# Exploring a minibinder against a DUF1987 family protein

The binder covers a mostly helical surface on a DUF1987 family protein from a Sphingobacteriaceae bacterium. One stretch of this surface is rich in lysines, another carries several acidic side chains, and both have nonpolar residues among the charges.

The target sequence, which may be one domain of the protein, is: MSSETIHIEAQEDTPMVKHEIEGNSNVITIAGVSMPENTLDFYIPLLQQIDQVCSGAKKNKLIFHLEYMNSMSNKQVLKLISSTFKNDPELKVIWKFSNGDELIKMKGEEMRSILDGVDFSIEEAITL

The starting design is a 64-residue minibinder with two helices joined by a loop: SRRRRRRRFFRSIRSSIIEAIRRILRSIRDSNNGSFEDENSDDDKILDELFFILDFALFLIFSV

In silico complex, binder last:
């Protein structure tokens, strides 16, 4: 099991990914814009890294705060959550949407409906 | 009103697509030890199309 942390800087078309340890929990945050020209170049390595980090004894939390996501990214996010939930049935997902972003909010509601049994919260992000 | 009927129609399509995706996910859990197959499998291609339609239906709800 690799103990390396995940750190991916945001690019124009791909989100940032940050991995933090909070107590006995892995917290992975995926934020920004997801419309990669090559979806699999971004998401295949990311899925592998998340699977490695989240397969241990720690609890896991995934936080999404996407400002845009295309349909291909939507599928990959489903795969990420589904794979992580298989490794940790106590996975907590927090889906954040920016104030007034009804499109991202509704995409979260769709994802929650698809993912039966996952602890999946949808929350408005508070910006100062 | 026509606006309300069109919104209900697209919401119905959206709900049907969500259910289709759920069925595929349950099928993957039952047959592949809960693992998604490699990219370009038949299930993977169907999921691509369903997510495209889902995204488009959601866009139409906001546009109508």
């Amino acid at each position: 099991m690799s103990s390396e942390t995940i750190h991916i800087e945001a690019q124009e078309d791909t989100p940032m990914v940050k991995h933090e340890i909070e107590g006995n929990s892995n917290v992975i945050t995926i934020a920004g814009v997801s419309m990669p020209e090559n979806t699999l170049d971004f998401y295949i390595p990311l899925l592998q890294q998340i699977d490695q980090v989240c397969s241990g004894a720690k609890k896991n939390k995934l936080i999404f705060h996407l400002e845009y996501m295309n349909s291909m990214s939507n599928k990959q996010v489903l795969k990420l959550i589904s794979s992580t939930f298989k490794n940790d049935p106590e996975l907590k997902v927090i889906w954040k949407f920016s104030n007034g972003d009804e499109l991202i909010k509704m995409k979260g509601e769709e994802m929650r409906s698809i993912l039966d049994g996952v602890d999946f919260s949808i929350e408005e992000a508070i910006t100062l | 009103s026509r606006r309300r009927r069109r919104r209900r129609f697209f919401r119905s399509i959206r709900s049907s697509i969500i259910e289709a995706i759920r069925r595929i996910l349950r099928s993957i859990r039952d047959s592949n030890n809960g693992s998604f197959e490699d990219e370009n499998s038949d299930d993977d291609k169907i999921l691509d199309e369903l997510f495209f339609i889902l995204d488009f239906a959601l866009f139409l709800i906001f546009s109508v």

All structures and binding effects described here come from computation, and none has been measured in a laboratory. Each mutant makes one swap in the template, meaning the best design so far.

## R to K at position 22

In the binder's first helix, R22 lies against target S113 and I114, hydrogen-bonds to the S113 backbone and forms a salt bridge with D116. If lysine takes its place, the mutant is predicted to roughly match the template, which stays as it is.

Lysine keeps only the I114 contact, while binder L25 gains one with target L78. Arginine's particular bonds appear dispensable, at least when the charge remains.

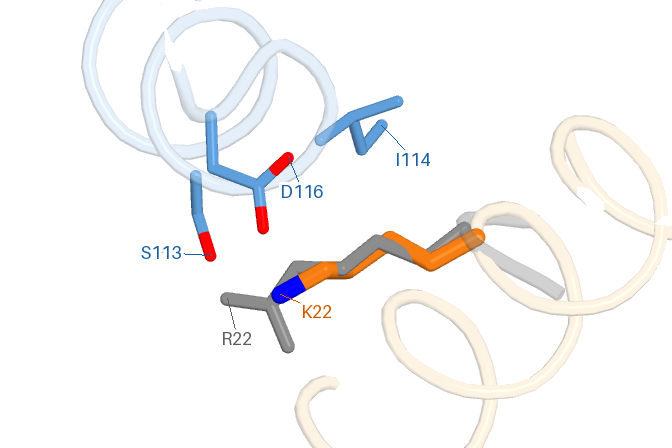
R to K at position 22, with the old side chain gray, the new one orange and target S113, I114 and D116 blue. Dashes in these pictures mark polar contacts in a single prediction; the text follows the consensus of the predictions, so the two can differ.

## D to L at position 48

Binder D48, in the second helix, rests against target M72 and K75 and pairs with the lysine's charge. The swap to leucine seems to hurt predicted binding badly, and it is dropped.

The mutant cannot be placed reliably on the target. Leucine is similar in size but uncharged, so losing the salt bridge is a likely cause.

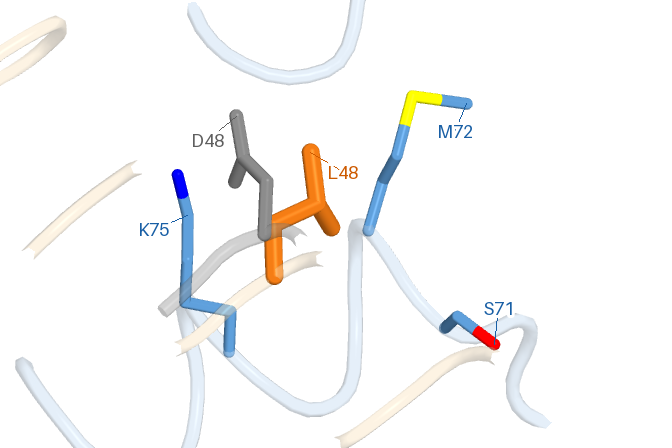
D to L at position 48, beside target S71, M72 and K75.

## E to F at position 37

E37 sits in the binder's loop and has no consistent contact with the target. Per the model, phenylalanine here probably lowers affinity sharply, so glutamate stays.

No dependable bound arrangement emerges, and the contacts do not explain why. The loop's charge or shape may matter.

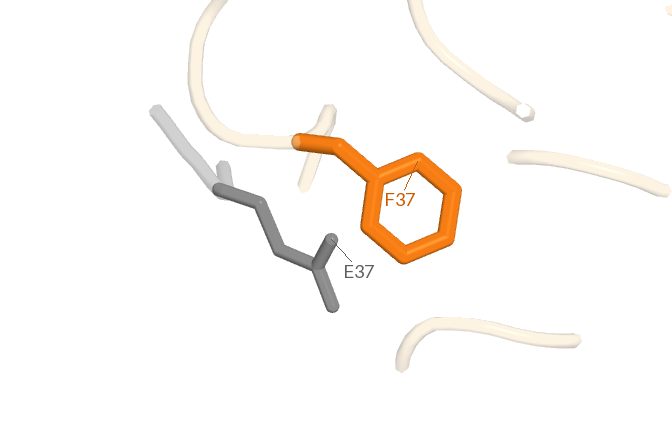
E to F at position 37, with no target residue near enough to draw.

## F to T at position 52

F52, on the binder's second helix, only grazes target S71. With threonine there, the mutant is expected to bind about as well as the template, and the swap is not kept.

Threonine grazes S71 too. A position so marginal to the interface apparently has little use for a large ring.

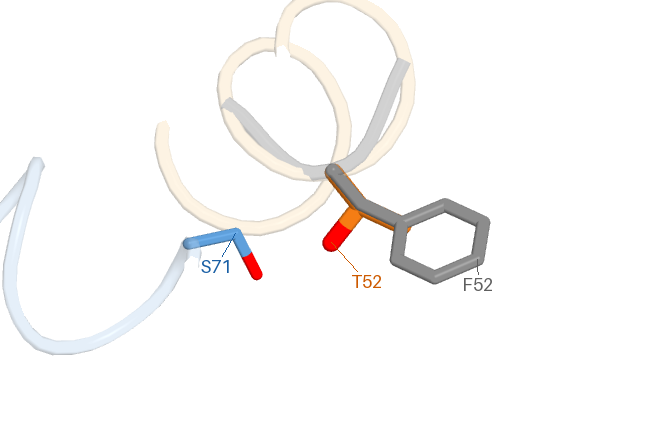
F to T at position 52, beside target S71.

## D to Y at position 55

Binder D55 forms a salt bridge from the second helix to target K107. Changing it to tyrosine looks very damaging in the prediction, and the template stands.

The model finds no convincing complex. Tyrosine removes the charge and adds bulk, and either could be responsible.

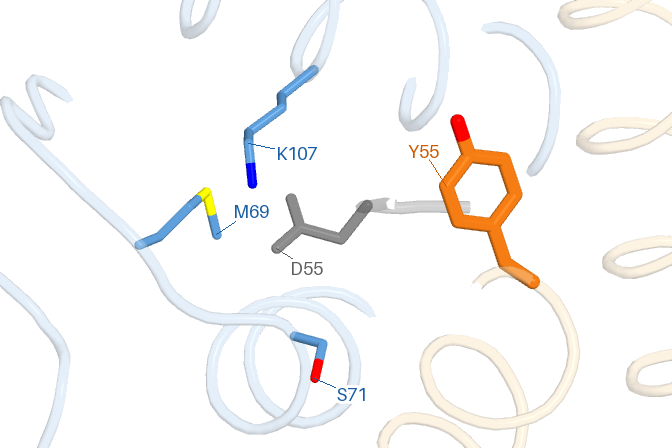
D to Y at position 55, laid onto the template's pose near target M69, S71 and K107.

## L to N at position 25

L25, in the binder's first helix, makes a nonpolar contact with target I114. According to the model, asparagine probably boosts affinity, and this mutant becomes the template.

N25 lies against target L78 and hydrogen-bonds to S82. Binder R22, F36 and E37 gain contacts with target D116, S83 and L47, respectively. Meanwhile, binder S35 loses its hydrogen bond to target K86, and binder F51 leaves target I114. The benefit plausibly comes from giving serine a polar partner, though the surrounding adjustments may contribute.

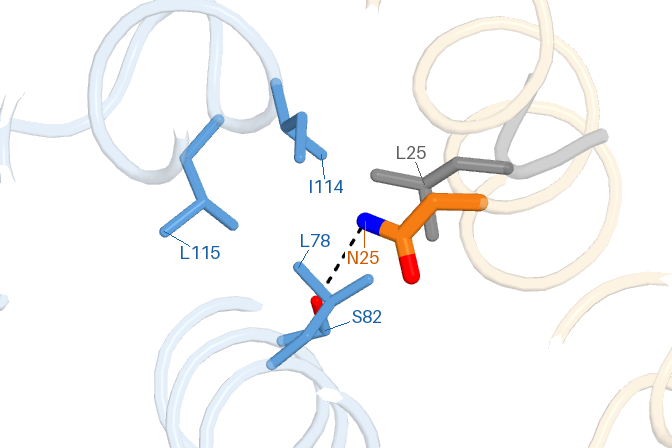
L to N at position 25, among target L78, S82, I114 and L115.

## I to V at position 18

In the new template, I18 on the first helix presses against target E110 and S113. If valine replaces it, the template is predicted to remain much the better binder.

Valine merely brushes target I114. Binder R14 loses its hydrogen bond to the target's M106 backbone, and binder R22 and R29 lose contact with target D116 and F85. Though only one carbon smaller, valine may be too short to seat this helix.

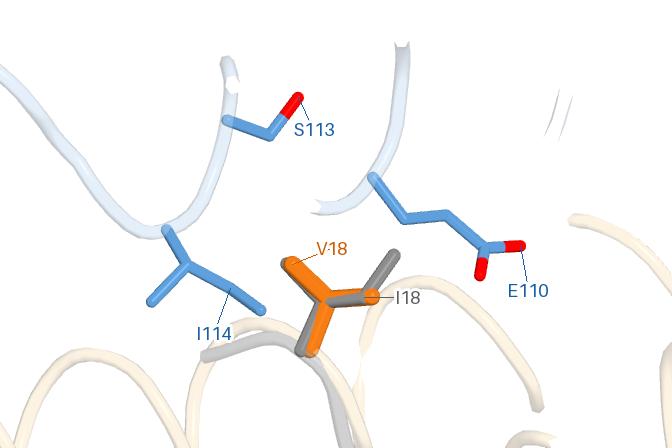
I to V at position 18, near target E110, S113 and I114.

## L to V at position 54

Binder L54 meets target E110 from the second helix. The swap to valine seems to cost a great deal of predicted affinity, so leucine stays.

Valine hardly reaches E110, and the binder shifts. Its R14 loses both the packing and salt bridge with E110 and the hydrogen bond to target M106. Leucine's reach probably supports this cluster, and valine is also less suited to helices.

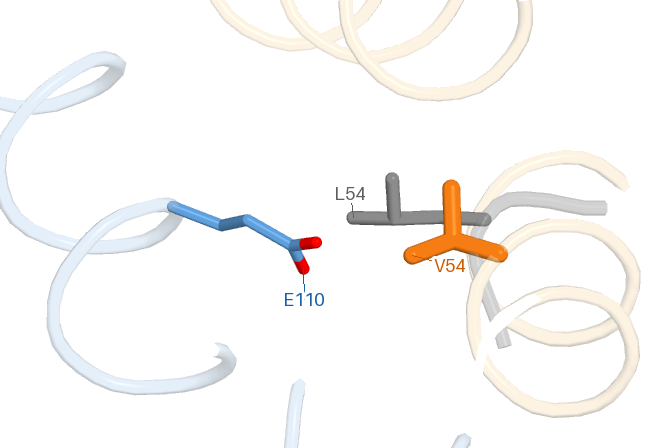
L to V at position 54, beside target E110.

## I to M at position 21

I21, on the binder's first helix, rests on target I114. Per the model, methionine probably lowers affinity, and it is not adopted.

Methionine still touches I114, and binder D55 gains a hydrogen bond to target N74. However, binder D48 and L58 no longer lie against target M72 and K107. The longer, more flexible side chain may alter how the second helix sits.

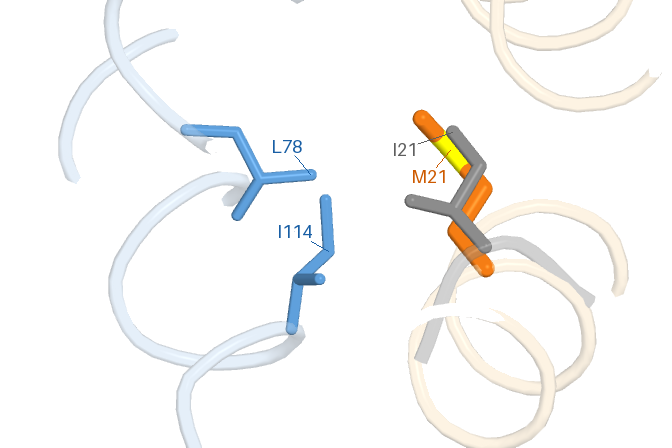
I to M at position 21, near target L78 and I114.

## N to F at position 25

Binder N25 touches target L78 and hydrogen-bonds to S82. If it becomes phenylalanine, the template is expected to be the better binder, so asparagine is retained.

The ring contacts L78 and S82 but cannot make the hydrogen bond. Binder R22 and R29 part from target D116 and F85, and the binder's G34 backbone loses its bond to target K86. This suggests that a compact polar group suits the site better than nonpolar bulk.

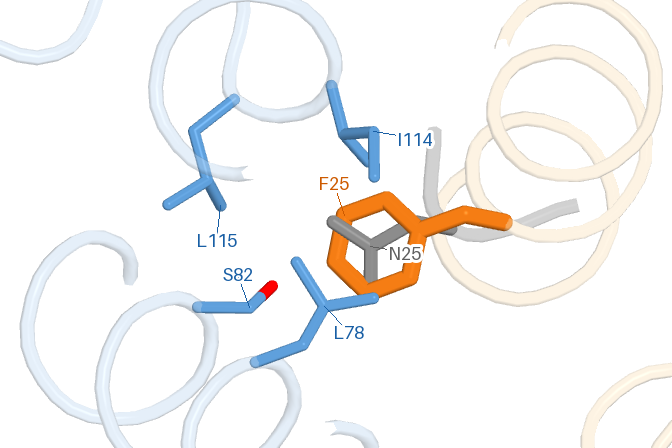
N to F at position 25, among target L78, S82, I114 and L115.

## D to A at position 55

In this template, binder D55 pairs with target K107, touches S71 and hydrogen-bonds to the S71 backbone. Trimming it to alanine appears to harm modelled binding severely, and the swap is discarded.

The binder's placement becomes uncertain. Since small alanine and large tyrosine both fare poorly, the missing carboxylate is a likelier explanation than crowding alone.

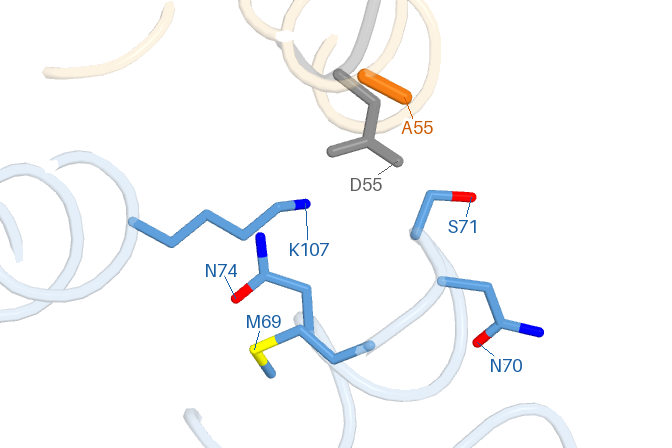
D to A at position 55, laid onto the template's pose near target S71, N74 and K107.

## I to Y at position 18

Binder I18, which lies against target E110 and S113, is now enlarged to tyrosine. By the model's estimate, affinity probably falls steeply, so isoleucine stays.

Tyrosine keeps those contacts and adds target I114, while binder R22 and D55 gain hydrogen bonds to target S113 and N74. Yet binder R14 loses its hold on target M106 and E110. Valine also disturbs R14, so isoleucine may be the size that lets this neighbour engage. Extra local contacts need not improve the whole interface.

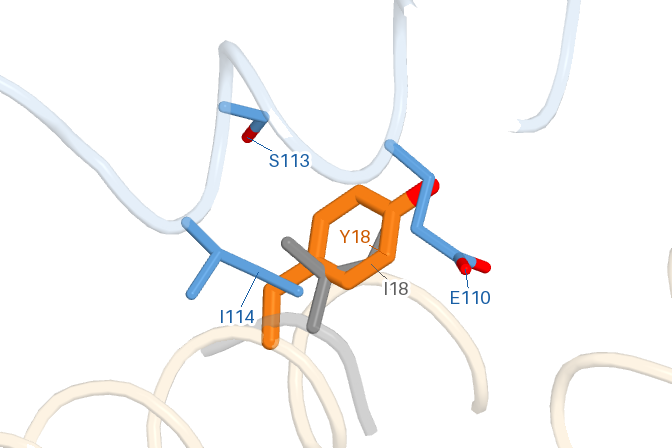
I to Y at position 18, near target E110, S113 and I114.

## L to R at position 58

L58, on the binder's second helix, nestles against target L103, M106 and K107. If arginine goes in, predicted binding is about level with the template, which is unchanged.

Arginine leaves L103, still touches M106 and K107, and forms a salt bridge with target E110, but its charge sits close to that of K107. Binder D55 loses its K107 salt bridge, binder F62 leaves target E102, and binder R14 trades its M106 hydrogen bond for packing. The gains and losses plausibly cancel.

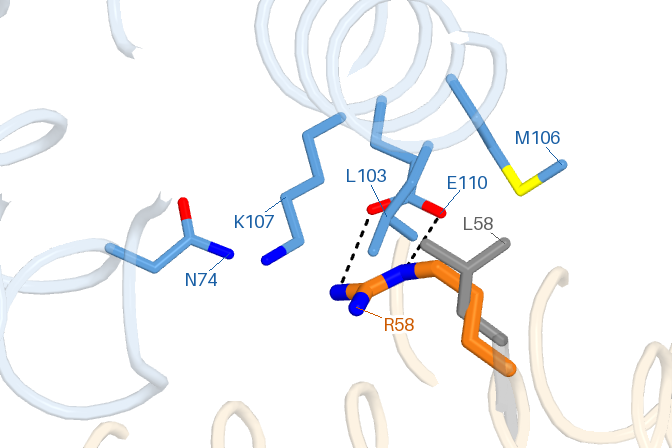
L to R at position 58, among target N74, L103, M106, K107 and E110.

## L to E at position 47

The binder's L47, in its second helix, lies against target K75. The swap to glutamate seems to weaken computed binding greatly and is set aside.

No trustworthy complex results. An acid beside lysine might look attractive, but much of lysine is hydrocarbon, which leucine may cover better. Glutamate could also repel binder D44 and D48.

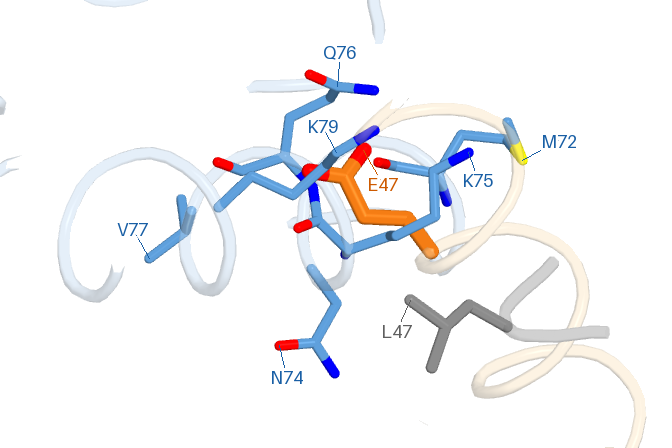
L to E at position 47, laid onto the template's pose near target M72, K75 and K79.

## R to Q at position 22

Binder R22 now touches target I114 and D116 and hydrogen-bonds to the S113 backbone. Per the model, glutamine probably lowers affinity by a wide margin, so arginine remains.

The mutant has no well-defined position on the target. Given that lysine is tolerated in the starting design, positive charge near acidic D116 is probably what glutamine lacks.

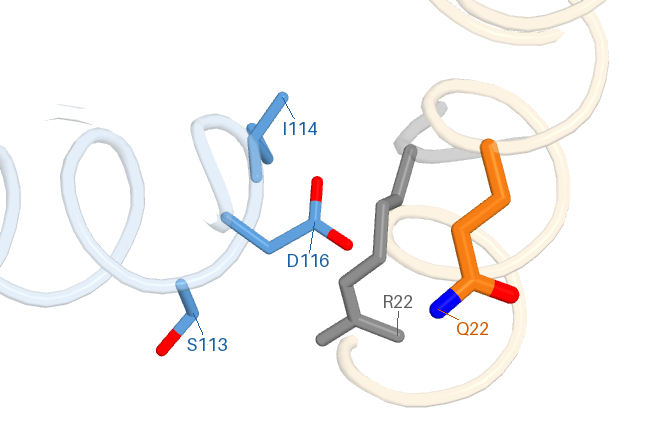
R to Q at position 22, laid onto the template's pose near target S113, I114 and D116.

## L to T at position 58

Binder L58 contacts target L103, M106 and K107. If threonine replaces it, the mutant is predicted to outperform the template, and it becomes the new one, with N25 carried along.

Threonine touches target M106 and E110 and hydrogen-bonds to E110. Binder I61 takes over from F62 against M106. Like arginine, threonine engages the glutamate, and its likely advantage is doing so without bringing positive charge near K107.

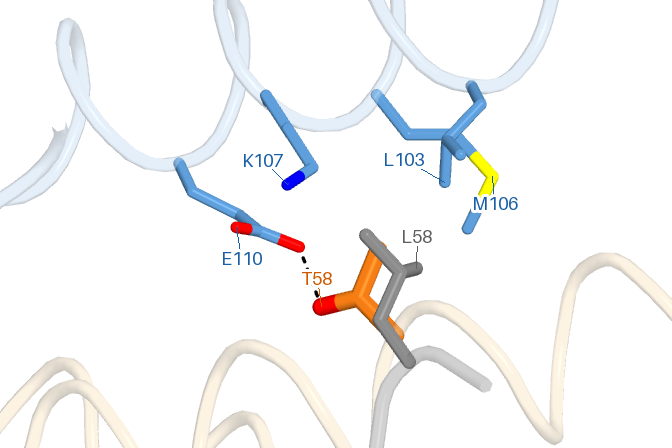
L to T at position 58, among target L103, M106, K107 and E110.

## D to N at position 44

D44, early in the binder's second helix, forms salt bridges with target K75 and K79. The swap to asparagine seems to do little to predicted binding and is not carried forward.

Asparagine hydrogen-bonds to the same lysines, although the binder's D38 backbone loses its bond to K79. A neutral polar group may suffice because other binder acids remain nearby.

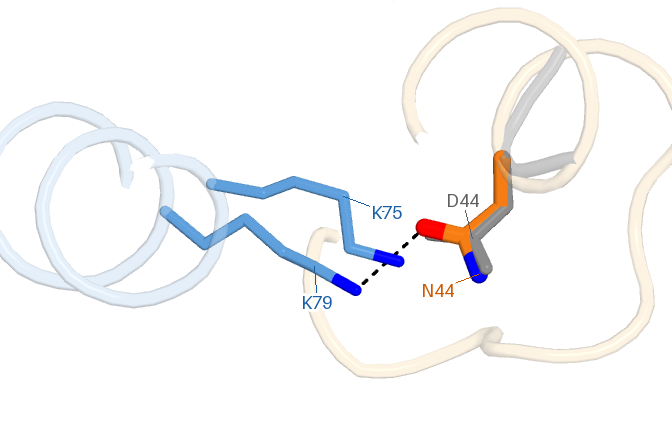
D to N at position 44, beside target K75 and K79.

## R to K at position 22, alongside N25 and T58

In the current template, R22 rests against target I114 and D116. The model suggests that lysine leaves affinity about the same, so the template keeps arginine.

Lysine preserves these contacts and forms a salt bridge with D116. This again points to charge mattering more than the shape of the group carrying it.

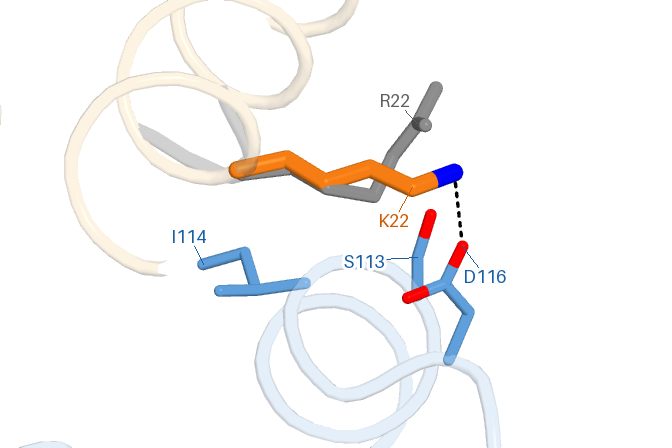
R to K at position 22, near target S113, I114 and D116.

## The resulting design

The best design overall carries L to N at position 25 and L to T at position 58. It is predicted to bind far better than the starting design, and its interface is modelled with confidence.

Its sequence is: SRRRRRRRFFRSIRSSIIEAIRRINRSIRDSNNGSFEDENSDDDKILDELFFILDFATFLIFSV

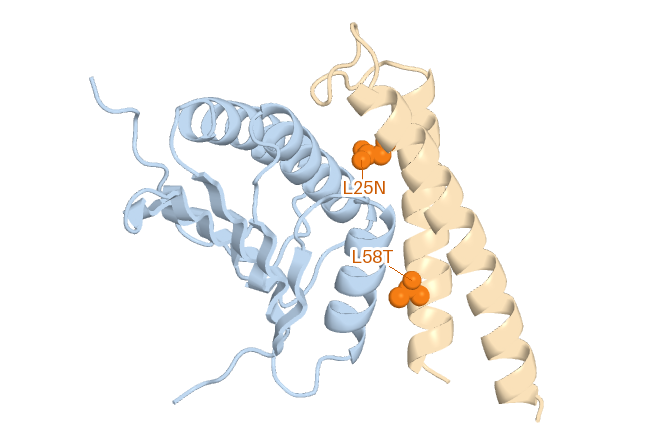
The whole final complex, with the target pale blue, the binder pale orange and the side chains that differ from the start as orange spheres.

## What this target wants from a binder

The predictions favor small, neutral hydrogen-bonding groups at binder positions 25 and 58: asparagine facing target S82 and threonine facing target E110. They also favor complementary charges, with aspartates at binder positions 48 and 55 opposite target K75 and K107, and arginine or lysine at position 22 near target D116. Binder position 44 accepts aspartate or asparagine, and peripheral position 52 accepts phenylalanine or threonine.

The nonpolar contacts appear to need a close fit. The model prefers isoleucine at binder positions 18 and 21, along target E110, S113 and I114, and leucine at positions 47 and 54, against target K75 and E110.

The predictions argue against removing the charge at binder positions 22, 48 or 55, putting an acid at 47, or placing phenylalanine at 25 or 37. They also discourage methionine at 21, resizing 18 and shortening 54. The swaps at 18 and 54 all loosen binder R14 from the target, so a side chain is best judged by its neighbours' contacts as well as its own.